The binder covers a surface of a bacterial BrnT family toxin made of several strands, the loops around them, parts of helices and the amino terminus. Acidic side chains lie there alongside aromatic and aliphatic ones.

Target sequence: MKKMIFEWDDKKNTSNKRSHGVSFEEAQTVFFDENAIEFDDPDHSIQEERFILLGLSQSLKVLVVCHCYRIDESKIRIISARKATKKEQGVYLRRSL

Starting antibody Fv, heavy and light chains: VH: QVQLQESGPGLVKPSETLSLTCTVSGFLFKYNFWHWVRQAPGKGLEWLGVISSSGDTDYNTPFTSRLTISVDTSKNQFSLKLSSVTAADTAVYYCARLRGLSFEHWGQGTLVTVSS VL: EIVLTQSPDFQSVTPKEKVTITCRASQSLGMFRHWYQQKPDQSPKLLIKHVRNLESGIPSRFSGSGSGTDFTLTINSLEAEDAATYYCQQTFSSPYTFGQGTKLEIK

A model of the two together, with the target as the first chain:
Amino acid sequence: MKKMIFEWDDKKNTSNKRSHGVSFEEAQTVFFDENAIEFDDPDHSIQEERFILLGLSQSLKVLVVCHCYRIDESKIRIISARKATKKEQGVYLRRSL
Amino acid sequence: QVQLQESGPGLVKPSETLSLTCTVSGFLFKYNFWHWVRQAPGKGLEWLGVISSSGDTDYNTPFTSRLTISVDTSKNQFSLKLSSVTAADTAVYYCARLRGLSFEHWGQGTLVTVSS
Amino acid sequence: EIVLTQSPDFQSVTPKEKVTITCRASQSLGMFRHWYQQKPDQSPKLLIKHVRNLESGIPSRFSGSGSGTDFTLTINSLEAEDAATYYCQQTFSSPYTFGQGTKLEIK
């Protein structure tokens, strides 16, 4: 039995915290939001397929998490994360109703 | 448009090896996850295992000693071998592609009967 | 291994009525829960991914929701073509598992 594993580049996590105020540790919690919305990210899906997750973190922030799937689909690689804009929060709240 | 097609023998004798190939067509990203799922007659769906484009595998626990999944990216194919089969291995075998952690694409399925 | 238990196992339903199928796990599985439809002699077909996200081309009468360890598939106004077996699935952890299935028939 293999549990879901989250991974990321540690340097990218550090820079993401600096530039966006969001750690990847917080971003991974969005994957446990039952109301999260996943979108394709075709503009960034070049060699690997990338996705965007819009959802609520454990700290009750609506985040946008760019990710892809690795090795046996047991792994989610977090690529970047940021707070959702007001417009994106609106999309999330309407879908949660 | 991704399409998957299973092929292989429909009849296998007990104790022998079940061998199937899935041929994939359509546009694919370089990094894909290819699965085998089976369904015994009148029963539910059972996940067997996965192989990634790089050849990494994960097998359902009861099958770890009998199951081999392989990939040939030059032919856009992945294959299943299940050794030491019994009547309990009689099922429709599906290949499927996982996308975003859901099975978005399925083959049509092929019935494999294990009988003397 | 994560066991998914569906309810009901079988239901005979009048067209135009609302149908609810429930899938229960022993733990919360986040967004890693999905619904499939399978008609006789056909492959499974993805209906809803990630609890509530309706797959492209699926009629809007289908919807999904989740709360903690339970998640549901709802058909708001049953059509004759919806007679099928429905499976829930989890992809939270390997081995990936399916519910035992719910067969819907038309009265």

Numbering is sequential along each chain and follows no antibody scheme. All structures and outcomes here are computed predictions, untested by experiment. Each mutant is built on the current lead, which is initially the starting design.

Light Asn53Pro is predicted to disfavor complex formation relative to the current lead. In CDR-L2, the asparagine hydrogen bonds to target Arg95 and the backbone of target Ala36. Proline has no donor and only grazes Arg95, so the lost bonds probably explain the result. The change is dropped.

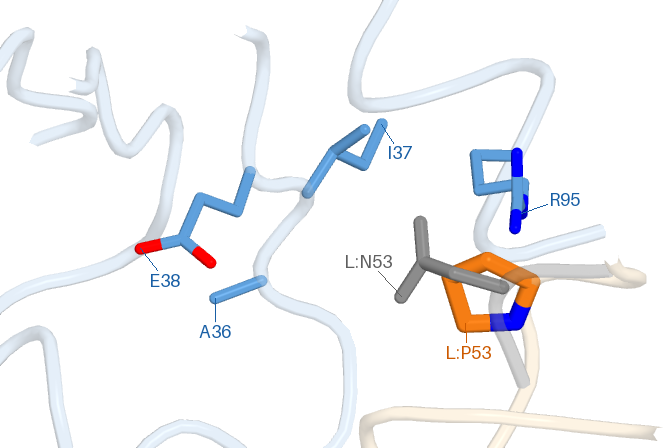
Light Asn53Pro is shown with target Ala36, Ile37, Glu38 and Arg95, the old side chain in gray, the new in orange and the target residues in blue. Only one of the repeated predictions is pictured each time, with dashes for its possible hydrogen bonds; only those that persist from model to model count as bonds in the text.

The heavy Tyr31Ser mutant outperforms the current lead in predicted binding and takes its place. This CDR-H1 tyrosine rests against target Glu48, whereas serine just brushes target Gln47. Elsewhere, the backbone of heavy Leu101 gains a hydrogen bond to target Glu73, so removing the ring may let neighboring loops settle better.

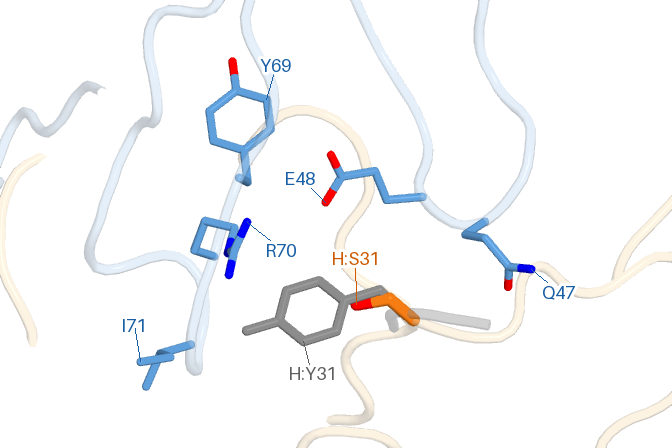
Heavy Tyr31Ser is shown with target Gln47, Glu48 and Tyr69 to Ile71.

For heavy Arg99Lys + light Met31Trp, the expectation is a loss in affinity. In CDR-H3, lysine preserves arginine's salt bridges to target Asp40 and Glu49. In CDR-L1, tryptophan extends the packing to target Ala36 and Glu38 but loses a backbone hydrogen bond with target Phe31. Either change could be responsible, and neither is kept.

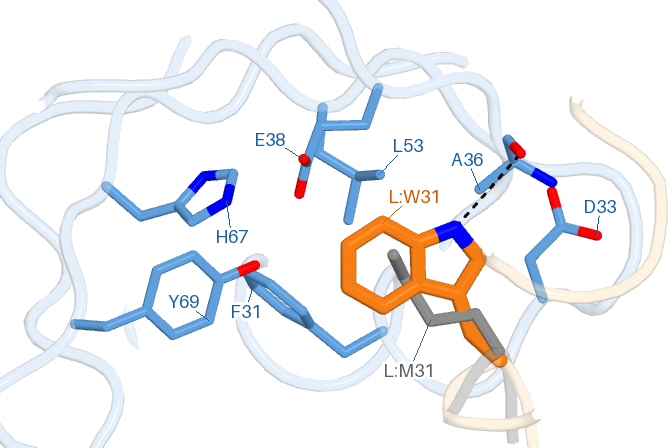
Light Met31Trp is shown with target residues including Phe31, Ala36, Glu38 and Leu53.

Heavy Phe33His seems to leave modelled complex formation unaffected. The CDR-H1 phenylalanine lies along target Arg70 to Glu73, while histidine concentrates on Glu73 and hydrogen bonds to it. A polar bond may thus offset lost packing. The current lead retains phenylalanine.

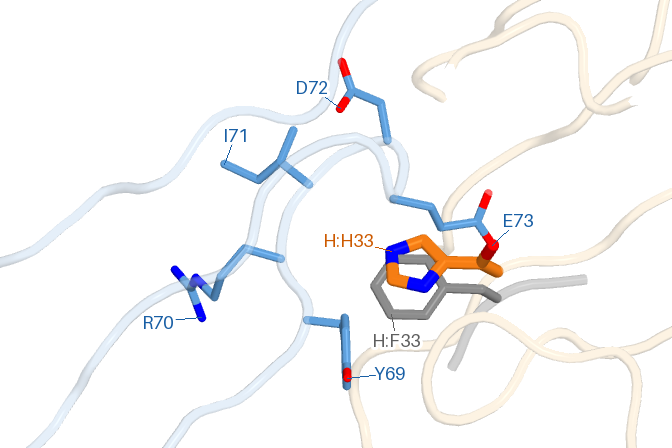
Heavy Phe33His is shown with target Tyr69 to Glu73.

The light Gly30Val mutant underperforms the current lead in predicted binding and is set aside. Glycine in CDR-L1 skims target Phe31, Phe32 and Glu34. Valine packs against target Phe32, but heavy Phe33 loses its hold on target Asp72 and Glu73, suggesting that added bulk shifts the fit across the interface.

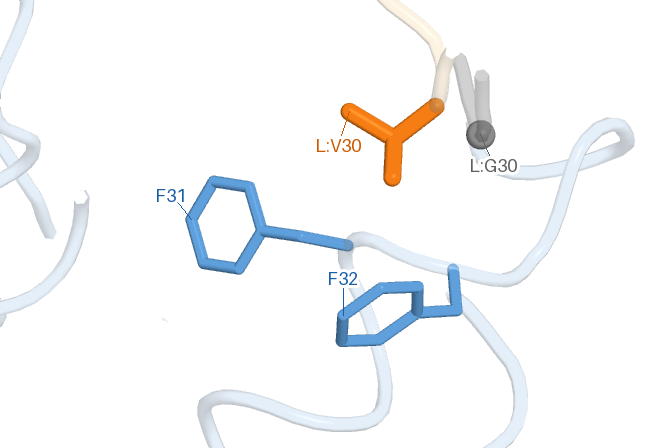
Light Gly30Val is shown with target Phe31 and Phe32.

Heavy Arg99Asp is expected to cause a large loss in affinity. Arginine pairs with target Asp40 and Glu49 and leans on target Phe51; with aspartate, no reliable bound arrangement emerges. Placing a negative charge beside these carboxylates probably turns attraction into repulsion. Arginine stays.

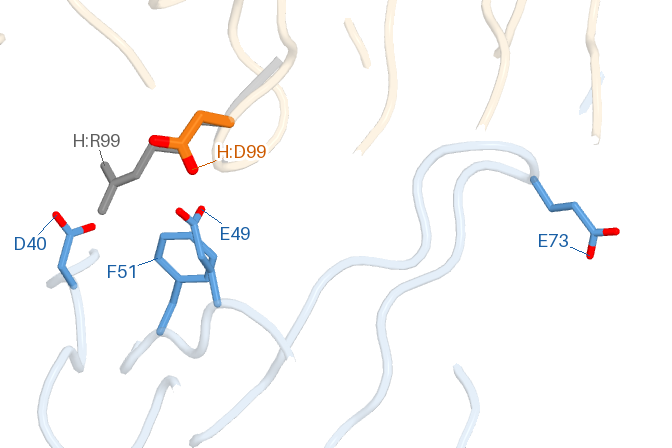
Heavy Arg99Asp is shown with target Asp40, Glu49, Phe51 and Glu73.

Relative to the current lead, heavy Phe29Lys makes little difference to predicted complex formation. The CDR-H1 ring touches target Ser45 and Glu49, whereas lysine finds no lasting partner despite the acid nearby. That packing appears dispensable, though the change is not adopted.

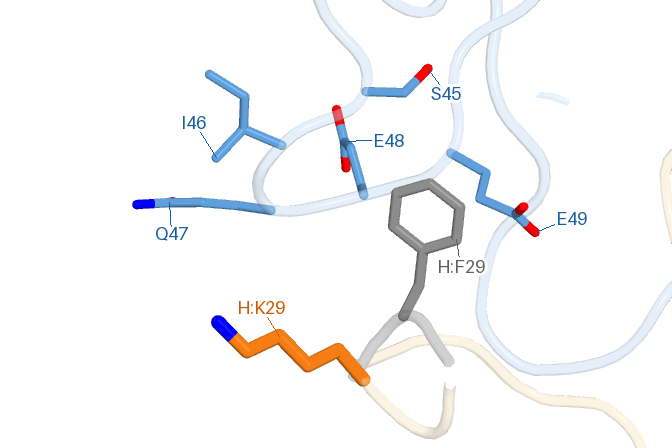
Heavy Phe29Lys is shown with target Ser45 to Glu49.

The heavy Phe33Val + light Val51Arg mutant falls far below the current lead in predicted binding. The new valine no longer reaches target Arg70. The CDR-L2 arginine adds hydrogen bonds to target Asn35 and the backbone of target Glu34, but light Met31 loses its backbone bond to target Phe31, and light Phe32 leaves target Ile76. Disturbing these contacts may outweigh the additions, although neither change can be singled out. Both are discarded.

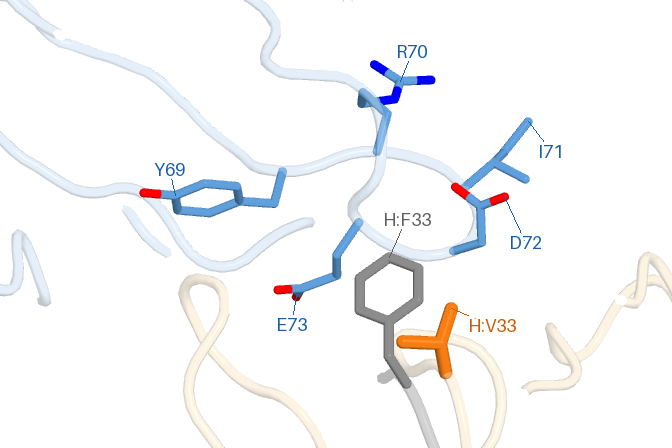
Heavy Phe33Val is shown with target Tyr69 to Glu73.

For heavy Gly100Ser + light Tyr96Arg, the prediction is a gain in affinity. Where the CDR-H3 glycine makes only glancing contact, serine hydrogen bonds to target Glu38 and meets target Phe51. The CDR-L3 arginine maintains tyrosine's bond to the backbone of target Asp72. Both a hydroxyl and a positive charge plausibly suit these acidic surroundings, and the pair enters the current lead together.

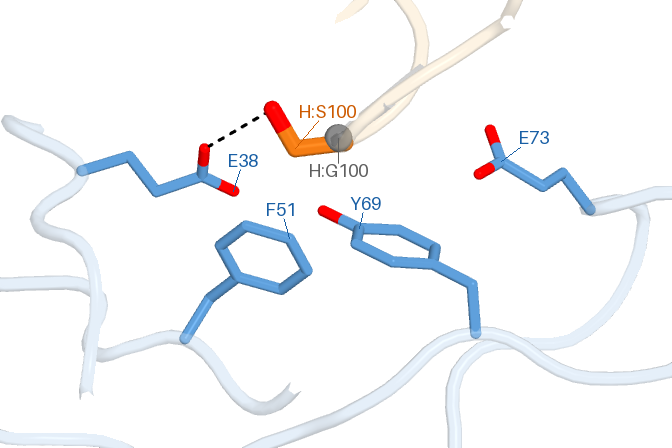
Heavy Gly100Ser is shown with target Glu38, Phe51, Tyr69 and Glu73.

Heavy Lys30Thr appears neither to favor nor to disfavor the modelled complex. The CDR-H1 lysine shares a backbone hydrogen bond with target Gln47, and threonine has no persistent contact, so that bond seems to contribute little. The current lead is unchanged.

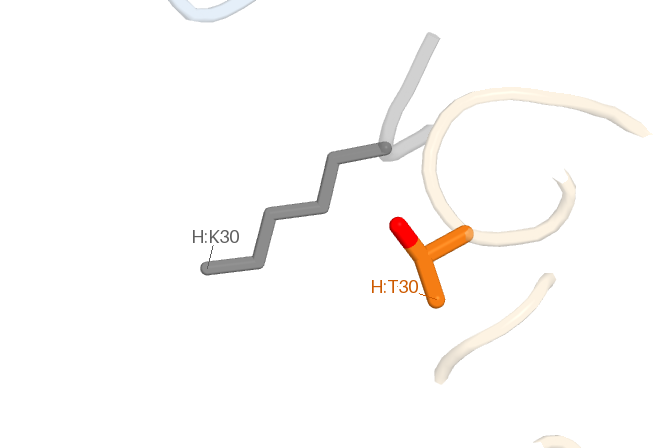
Heavy Lys30Thr is shown with the old binder laid onto the new pose and no target residue near enough to draw.

The heavy Asp56Asn + light Asn53Gln mutant surpasses the current lead in predicted binding and replaces it. Heavy position 56, in CDR-H2, sheds a negative charge while still only brushing target Ile71. The longer glutamine bonds to the backbone of target Glu38 in place of the bonds to target Ala36 and Arg95, while light His50 loses its own bond to Glu38. The benefit could come from reduced repulsion, a better placed amide or both.

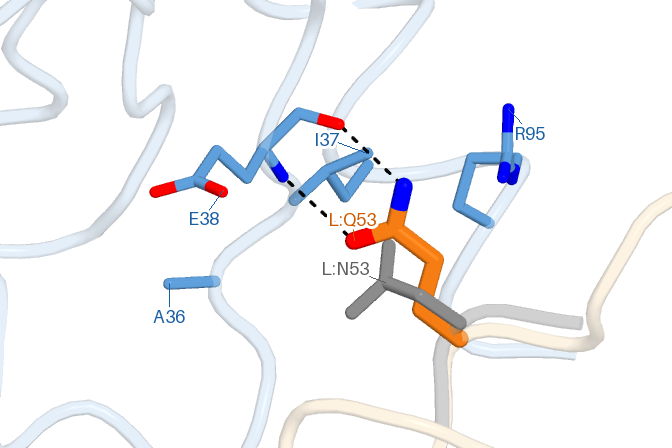
Light Asn53Gln is shown with target Ala36, Ile37, Glu38 and Arg95.

Heavy Leu101Ile + light Gly30Glu brings a large drop in expected affinity and is rejected. The CDR-H3 leucine nestles against target Met4, Tyr69 and Glu73, but isoleucine, which branches nearer the backbone, holds none of them steadily. Glutamate packs against target Phe32 and introduces an acid near target Glu34, while light Met31 and Gly68 lose their backbone bonds to the target. Either disturbance could be costly.

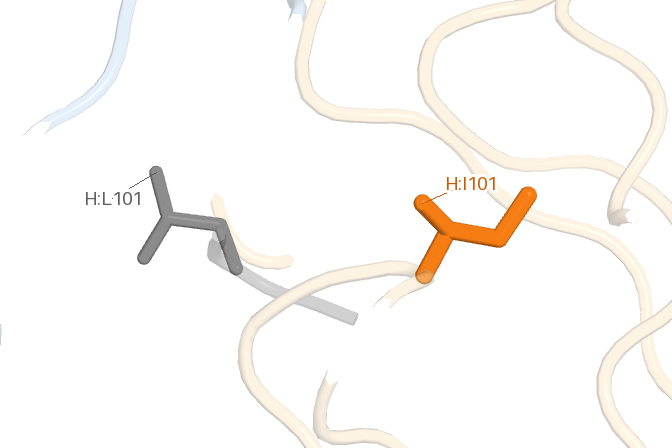
Heavy Leu101Ile is shown with the old binder superimposed on the new pose and no target residue within drawing range.

Compared with the current lead, light Gln53Leu is predicted to disfavor complex formation. Leucine still packs against target Ile37 and Glu38 but cannot hydrogen bond to the Glu38 backbone. As with proline, the missing side-chain amide is the likely cause, and glutamine remains.

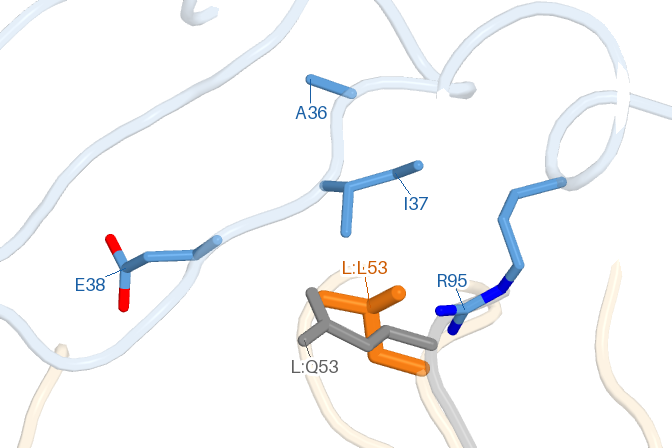
Light Gln53Leu is shown with target Ala36, Ile37, Glu38 and Arg95.

The heavy Ser100Asp mutant trails the current lead in computed binding. Aspartate gains a hydrogen bond to target Tyr69, but gives up serine's bond to target Glu38 and sets its charge close to target Glu38 and Asp40. Repulsion probably dominates, and serine is retained.

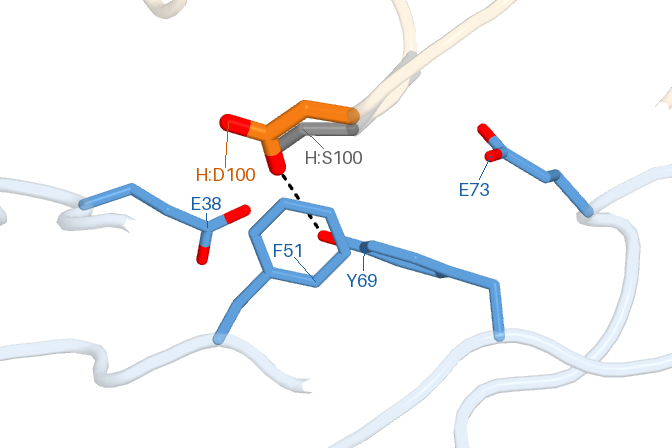
Heavy Ser100Asp is shown with target Glu38, Phe51, Tyr69 and Glu73.

Heavy Leu98Gly is expected to raise affinity and joins the current lead. Removing this CDR-H3 side chain sacrifices packing against target Glu73. However, heavy Ser100 now meets target Tyr69, and the backbone of heavy Leu101 bonds to Glu73. Glycine's small size and flexibility may let the loop seat more closely.

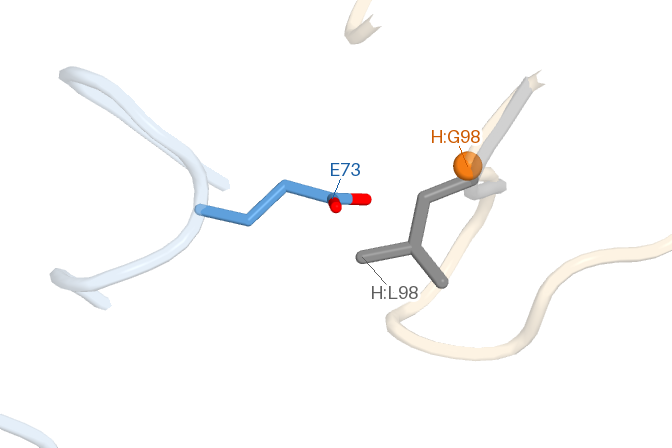
Heavy Leu98Gly is shown with target Glu73.

Heavy Lys30Thr, made on this new background, leaves predicted complex formation about the same. Lysine now only grazes target Gln47, and threonine makes no stable contact, so little seems to be at stake. Lysine stays.

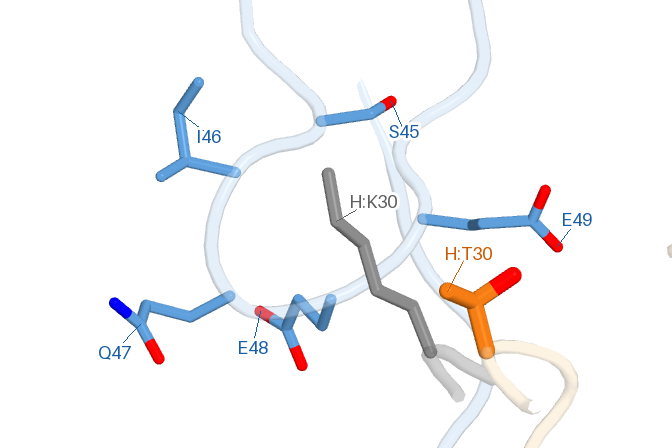
Heavy Lys30Thr is shown with target Ser45 to Glu49.

The best design overall carries heavy Tyr31Ser + Asp56Asn + Leu98Gly + Gly100Ser and light Asn53Gln + Tyr96Arg. Its predicted binding is far better than that of the starting design, and its interface is modelled with confidence.

Final sequence: VH: QVQLQESGPGLVKPSETLSLTCTVSGFLFKSNFWHWVRQAPGKGLEWLGVISSSGNTDYNTPFTSRLTISVDTSKNQFSLKLSSVTAADTAVYYCARGRSLSFEHWGQGTLVTVSS VL: EIVLTQSPDFQSVTPKEKVTITCRASQSLGMFRHWYQQKPDQSPKLLIKHVRQLESGIPSRFSGSGSGTDFTLTINSLEAEDAATYYCQQTFSSPRTFGQGTKLEIK

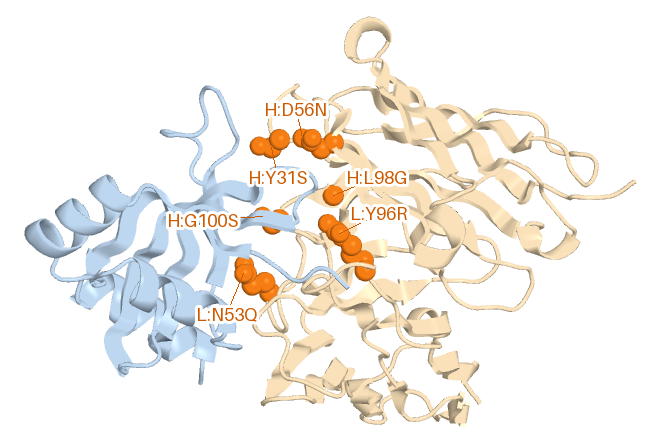
The final complex is shown with the target in pale blue, the binder in pale orange and the side chains that differ from the start as orange spheres.

Against this target, the predictions favor a CDR-H3 that complements the acidic patch of target Glu38, Asp40 and Glu49, with arginine at heavy 99 and a small hydrogen bond donor at heavy 100. Glycine at heavy 98 and leucine at heavy 101 flank them. In CDR-H1, a small residue suits heavy 31, and either phenylalanine or histidine serves at heavy 33, while heavy 29 and 30 appear tolerant.

On the light chain, the favored design keeps glycine at 30, sets Met31 and Phe32 against the hydrophobic surface around target Phe31, and offers an amide at 53 to the target backbone. Light Phe92 and Ser94 pair with the backbone of the target's amino terminus, though no mutant tests them. The predictions argue against acids at heavy 99 or 100, nonpolar residues at light 53, and added bulk in or beside CDR-L1, even where it creates new contacts.